Designing a minibinder for ribosomal protein uS10

The target is small ribosomal subunit protein uS10: MATKKIRIRLKAYEHRILDAAAEKIVETAKRTNAEVSGPIPLPTDRSVYTVIRATHKYKDSREQFEMRTHKRLIDIIEPTQKTVDSLMKLDLPSGVNIEIKL

The starting binder has 92 residues: MTYPEMEREIVRILARYYSPENPRFKLLVLRAKEASRQLRRWERRLRRVERREGPGSESEEALAVRDRLGRLEARMQTLLSFGRAFLEEARQ

Folding the sequences together gives this model.
Amino acid sequence: MATKKIRIRLKAYEHRILDAAAEKIVETAKRTNAEVSGPIPLPTDRSVYTVIRATHKYKDSREQFEMRTHKRLIDIIEPTQKTVDSLMKLDLPSGVNIEIKL
Amino acid sequence: MTYPEMEREIVRILARYYSPENPRFKLLVLRAKEASRQLRRWERRLRRVERREGPGSESEEALAVRDRLGRLEARMQTLLSFGRAFLEEARQ
């Protein structure tokens, strides 16, 4: 099958790791003569978790943890078979989630 | 899902929708097998470190082994994402 576009969505809790992964993907695509669109920052997801510690009860305080998920979108235009092979070999940093659509 | 389970899932998906002679299938399976072998090797190394130093050690060796495992996990997830994308493309 001839693939015309690869759309890659990257997610991570730390933006530095996310940007490093995006740079590797862009470099890989350019090295294999594919056109690249992005990386485009997508809206950051924010989740707040409230935790009450059972063994040490502070009547007037709560513990809240905020998790931000940073996201990037990369489109690779007219990738070659070498592009796909190179992306499969790519060693991404720990903590990066990648979703791929063709 | 464990890394061996991810490998089997990739192979199962592609066997349903691509012939074994398809270059994408062969490459994906090859890369998944390579990553799974590395994961098993590094998991054994982590177990040796934890037997020596205790689980939860923060020594340089323990941290390096865990970092390597994290990167291999990211690679397996990348391969699974490609497998799922190939499946979606074939169904269209």
């Amino acid at each position: 099958m001839a693939t015309k576009k690869i759309r890659i969505r990257l997610k991570a809790y730390e933006h530095r790791i996310l940007d490093a992964a995006a740079e590797k993907i862009v470099e890989t695509a350019k090295r294999t003569n594919a056109e690249v669109s992005g990386p485009i920052p997508l809206p950051t997801d924010r989740s707040v978790y409230t935790v009450i510690r059972a063994t040490h009860k502070y009547k007037d305080s709560r513990e809240q943890f905020e998790m931000r998920t940073h996201k990037r979108l990369i489109d690779i235009i007219e990738p070659t078979q070498k592009t796909v092979d190179s992306l499969m070999k790519l060693d991404l940093p720990s903590g990066v989630n990648i979703e791929i659509k063709l | 899902m464990t890394y061996p389970e991810m490998e089997r899932e990739i192979v199962r998906i592609l066997a349903r929708y691509y012939s074994p002679e398809n270059p994408r299938f062969k490459l994906l399976v090859l890369r998944a097998k390579e990553a799974s072998r590395q994961l098993r090797r590094w998991e054994r190394r982590l177990r040796r470190v934890e037997r020596r130093e205790g689980p939860g050690s923060e020594s340089e060796e323990a941290l390096a082994v865990r970092d390597r495992l994290g990167r291999l996990e990211a690679r397996m997830q990348t391969l699974l994402s490609f497998g799922r994308a190939f499946l979606e493309e074939a169904r269209q």

The site spans a target helix carrying V84, D85, L87, M88 and K89, a loop with D91 and L92, and a strand with I98 and I100 that leads to L102. The binder meets it with its second and third helices. Nonpolar side chains gather around target M88 and along the strand, while binder R31 forms a salt bridge with target D85, and binder R68 and R71 pair with target D91. Every structure and outcome here is computed, and none has been confirmed by experiment.

1. Binder S81, in the third helix, hydrogen-bonds to the backbone of target I98 and rests against I100. Is S to D at position 81 predicted to enhance affinity, reduce it or leave it alone? To reduce it greatly. The mutant has no dependable bound structure, so S81 stays. Aspartate lacks serine's hydrogen-bond donor and brings a charge beside a nonpolar side chain, and either could be costly.

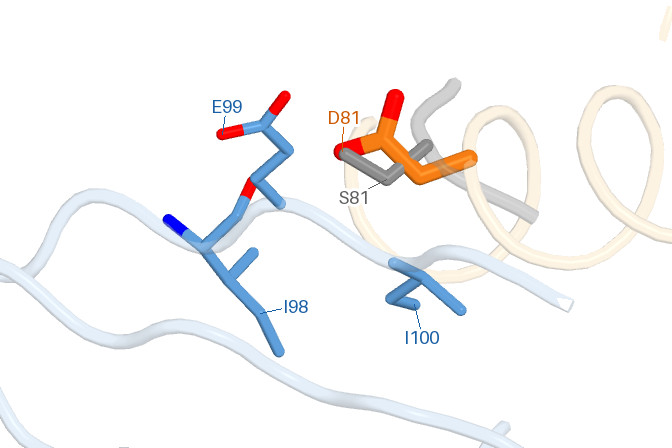
S to D at binder position 81, with the old side chain gray, the new one orange, and target I98, E99 and I100 blue. These views use one predicted model apiece and draw its polar contacts as dashes; a bond that most other predictions lack is treated as absent in the text.

2. One turn along, binder A85 touches target I100 and L102. In which direction does A to I at position 85 push predicted binding? Steeply downward. The binder can no longer be placed with confidence. Isoleucine suits such neighbours chemically, so the difficulty may be how its bulk fits this particular interface.

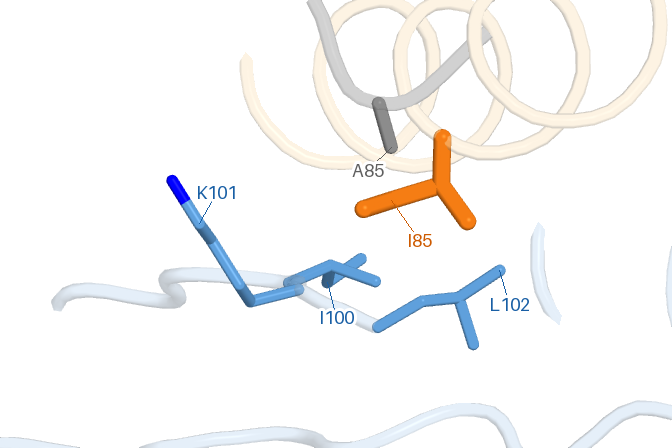
A to I at binder position 85, with target I100, K101 and L102.

3. Take the same alanine, still against target I100 and L102. Would A to L at position 85 be a gain or a loss for modelled binding? A large loss, again without a reliable complex. Moving the branch farther from the backbone is apparently not enough to accommodate a bigger residue in the starting design.

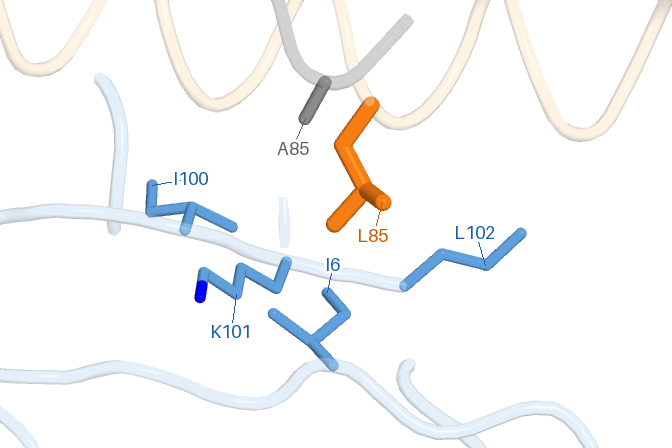
A to L at binder position 85, with target I6, I100, K101 and L102.

4. Binder F86, also in the third helix, lies against target M88 and L102. Does F to W at position 86 help, hurt or do nothing? It hurts predicted binding, and the mutant's placement is uncertain. Tryptophan is still aromatic, but its wider double ring may fit poorly where phenylalanine sits.

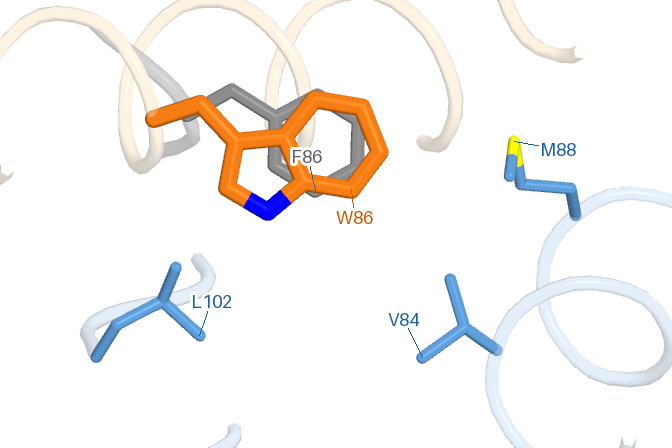
F to W at binder position 86, with target V84, M88 and L102.

5. Now let that ring beside target M88 and L102 give way to something smaller. What is the computed effect of F to V at position 86? Strongly negative, with no trustworthy pose to inspect. Valine probably cannot reach as far. Since a larger and a smaller residue both lose, the position seems to favor phenylalanine's size and shape.

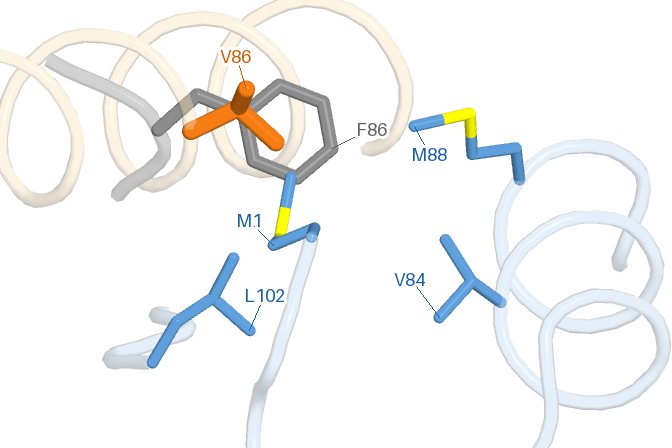
F to V at binder position 86, with target M1, V84, M88 and L102.

6. Earlier in the third helix, binder G70 only grazes target S94. How should we classify G to Y at position 70: enhancing, reducing or neutral? It sharply reduces predicted affinity, and no clear binding arrangement emerges. The target loop may pass too close to admit a bulky ring, so a lightly used position need not be a roomy one.

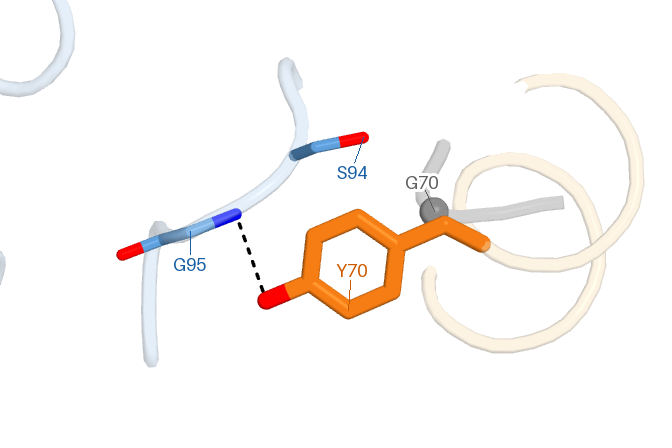
G to Y at binder position 70, with target S94 and G95.

7. In the second helix, binder L27 leans on target D85 and M88. Which way does L to Y at position 27 move expected binding? Downward, leaving the docking in doubt. A long, rigid tyrosine may be harder to seat against the target helix than leucine. The starting sequence remains the best design so far.

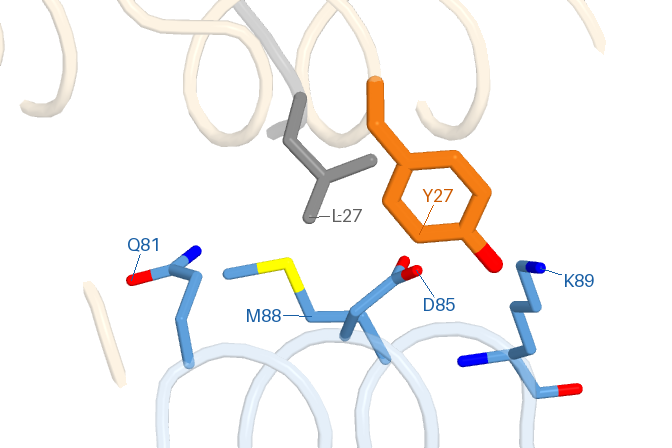
L to Y at binder position 27, with the mutant laid onto the earlier design's pose beside target Q81, D85, M88 and K89.

8. Binder A62, in the third helix, makes no consistent contact with the target. Is A to L at position 62 a gain or a loss? A predicted gain, and this mutant becomes the best design so far. Leucine has no lasting target partner either, so the contacts do not explain the result.

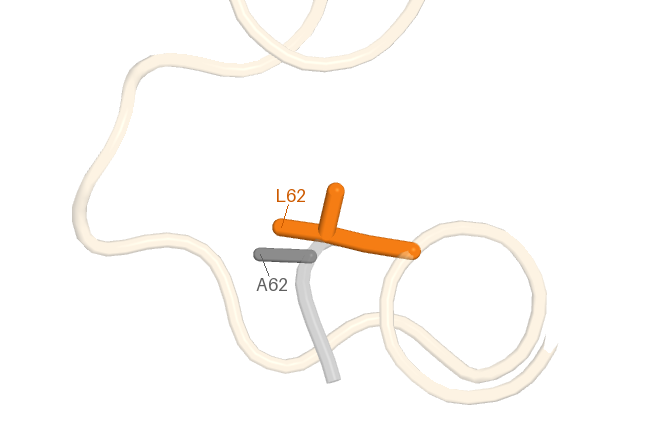
A to L at binder position 62, with no target residue near enough to draw.

9. Binder F82 sits at the centre of the interface, among target V84, L87, M88 and I100. With L62 in place, how would you rate F to M at position 82? It hurts computed binding, and F82 stays. Methionine keeps L87, M88 and I100 but loses V84, while binder A74 parts from target L92. A slender, flexible chain probably fills this space less well than the ring.

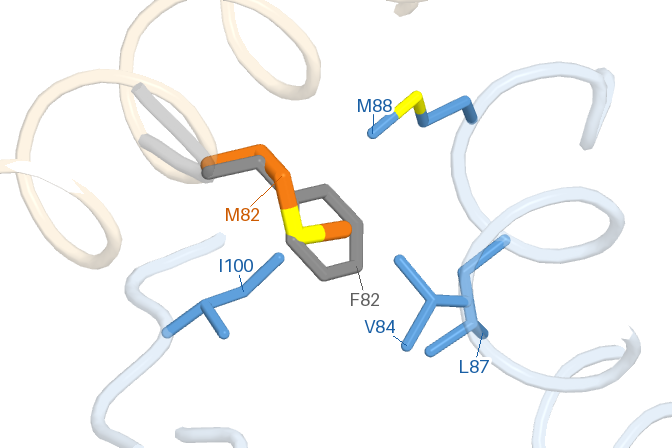
F to M at binder position 82, with target V84, L87, M88 and I100.

10. In the best design so far, R71 of the binder's third helix lies near target K24, another positive charge. What is the predicted effect of R to V at position 71? Neutral, so R71 stays. Valine just brushes target L92 and S94. Target V84 trades binder F82 for F86, binder R31 loses its salt bridge to target D85, and binder A74 leaves target L92. Any relief from repulsion may be offset by these losses.

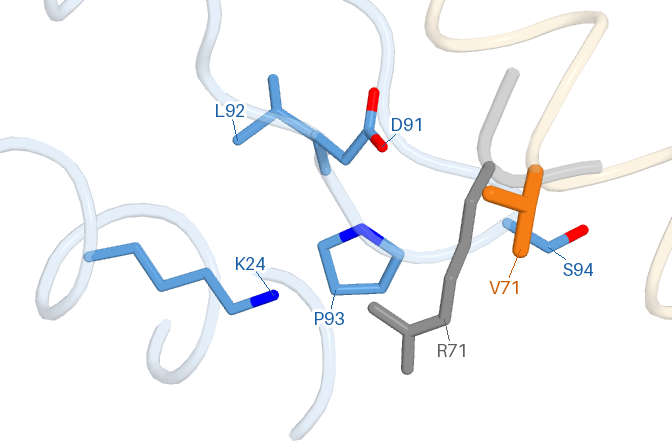
R to V at binder position 71, with target K24, D91, L92, P93 and S94.

11. Binder F86 still touches target M88 and L102 in the design carrying L62. In this setting, does F to V at position 86 enhance, reduce or preserve affinity? It reduces predicted affinity severely, and the complex is again poorly defined. The distant leucine does not appear to make up for the missing ring.

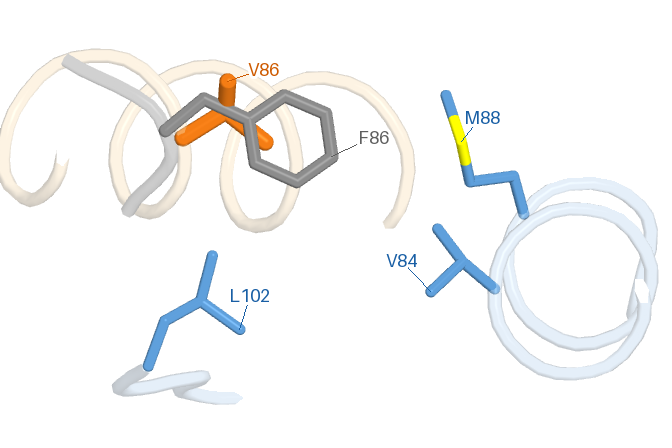
F to V at binder position 86, with target V84, M88 and L102.

12. Binder A85 likewise still meets target I100 and L102. With L62 present, where does A to I at position 85 send modelled binding? Far downward, with no convincing bound arrangement. The larger side chain presumably remains hard to fit among these neighbours.

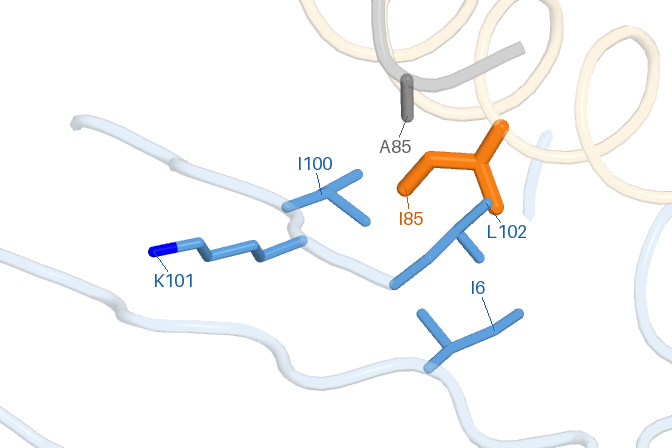
A to I at binder position 85, with target I6, I100, K101 and L102.

13. Binder T78, in the third helix, rests on target I98. Would T to I at position 78 bring a gain or a loss? A gain in predicted binding, and the replacement is kept. Isoleucine holds I98 and also reaches target L92, which binder A74 gives up. Binder L27 now meets target V84, and binder Q77 meets target I98. Exchanging a hydroxyl for an ethyl group likely suits this oily patch while preserving threonine's branched shape.

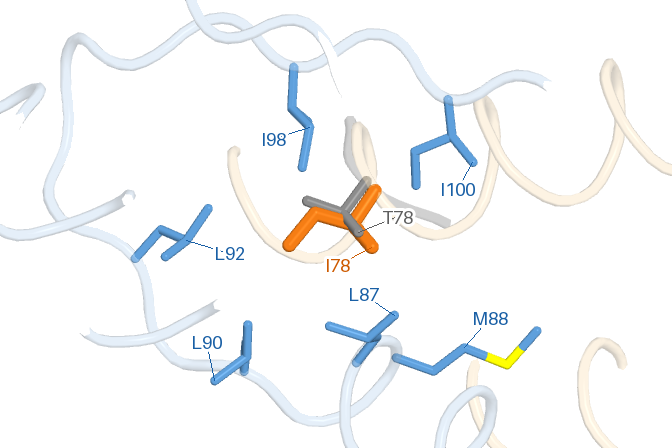
T to I at binder position 78, with target L87, M88, L90, L92, I98 and I100.

14. Return to binder F82, nestled among target V84, L87, M88 and I100. Is F to W at position 82 helpful, harmful or neutral? Very harmful to predicted binding, and the pose is too uncertain to read. Tryptophan may overfill the space that methionine seems to fill incompletely, so phenylalanine stays.

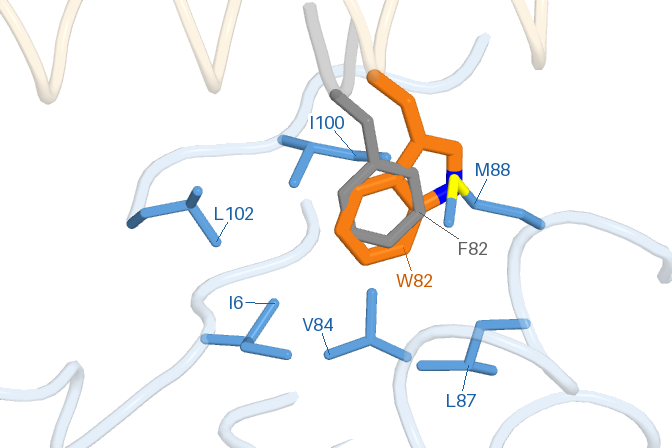
F to W at binder position 82, with target I6, V84, L87, M88, I100 and L102.

15. Binder L79, next to I78, contacts target M88. What effect should we expect from L to I at position 79? A positive one on computed binding, and this becomes the best design so far. Isoleucine still touches M88, though binder L28 no longer does. Binder R75 gains contact with target K89 and a salt bridge to D91, and binder F82 reaches target I6. The shifted branch may let the helix settle more favorably.

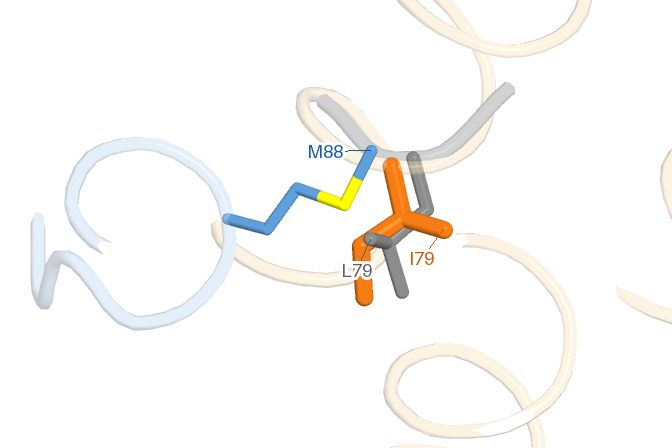
L to I at binder position 79, with target M88.

16. Binder K33, in the second helix, has no regular partner on the target. Which category fits K to R at position 33: enhancing, reducing or neutral? Neutral for predicted affinity, and K33 stays. Arginine keeps the charge and finds no stable partner either, which probably leaves the interface much as it is.

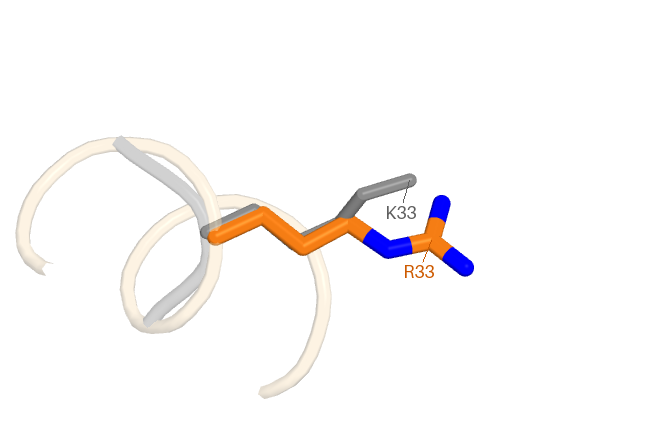
K to R at binder position 33, with no target residue close enough to show.

17. In the binder carrying L62, I78 and I79, A85 touches target L102. In which direction does A to I at position 85 push predicted binding? Upward, and the replacement is carried forward. Isoleucine lies along target I100, K101 and L102. Binder I78 gains target L87, and binder R71 meets target S94 while nearing the like-charged K24. Against this, binder P23 loses a backbone hydrogen bond to target Q81, binder L27 leaves target V84, and binder R75 loses its bridge to target D91. Only I78 and I79 distinguish this mutant from the twelfth, so one or both probably seat the helix in a way that accommodates the extra bulk.

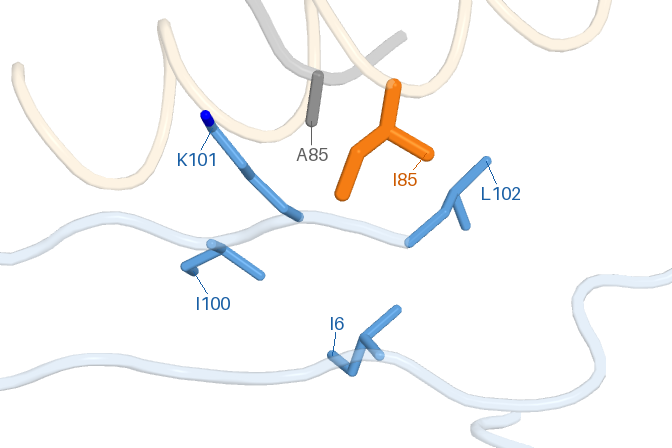
A to I at binder position 85, beside target I6, I100, K101 and L102.

18. Binder A74, in the third helix, skims target L92, P93, V96 and I98. Is A to V at position 74 a gain or a loss for modelled binding? Neither one, and A74 stays. Valine settles against L92 and V96, binder P23 regains its hydrogen bond to target Q81, and binder Q77 presses on target I98. The added contacts bring no clear benefit, and they do not reveal why.

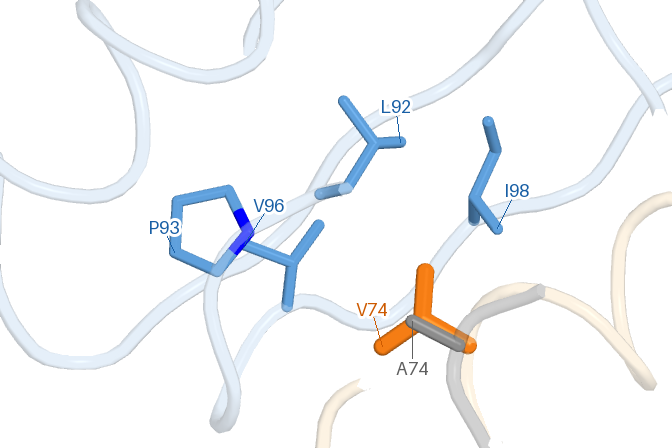
A to V at binder position 74, with target L92, P93, V96 and I98.

The best design overall is the seventeenth mutant, which carries L62, I78, I79 and I85, has a confidently modelled interface, and is predicted to bind far better than the start: MTYPEMEREIVRILARYYSPENPRFKLLVLRAKEASRQLRRWERRLRRVERREGPGSESEELLAVRDRLGRLEARMQIILSFGRIFLEEARQ

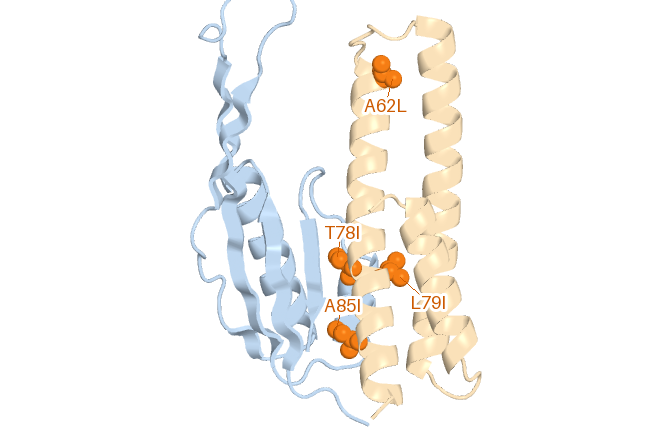
The whole final complex, with the target pale blue, the binder pale orange, and side chains that differ from the start as orange spheres.

What, then, does this target want from a binder? The predictions favor a closely fitted nonpolar face on the third helix. Binder F82 lies at its centre, touching target I6, V84, L87, M88 and I100, while binder L27, I79 and F86 gather around target M88. Phenylalanine is preferred at binder positions 82 and 86 over both the larger and the smaller residues tried. Isoleucine is favored at 78 and 79, and also at 85 once those two are present, so a replacement that fails can merit another look after its neighbours change. Leucine at 62 helps for reasons the contacts leave open.

Around this core, the favored design keeps polar partners. Binder S81 and Q77 hydrogen-bond to the backbone of the target strand, binder R24 and E89 hydrogen-bond to target T3, and binder arginines pair with target D85 and D91, although R71 can give way to valine with little predicted change. The predictions argue against aspartate at binder position 81, tyrosine at 27 or 70, tryptophan at 82 or 86, the loss of either phenylalanine ring, and added bulk at 85 while T78 and L79 remain.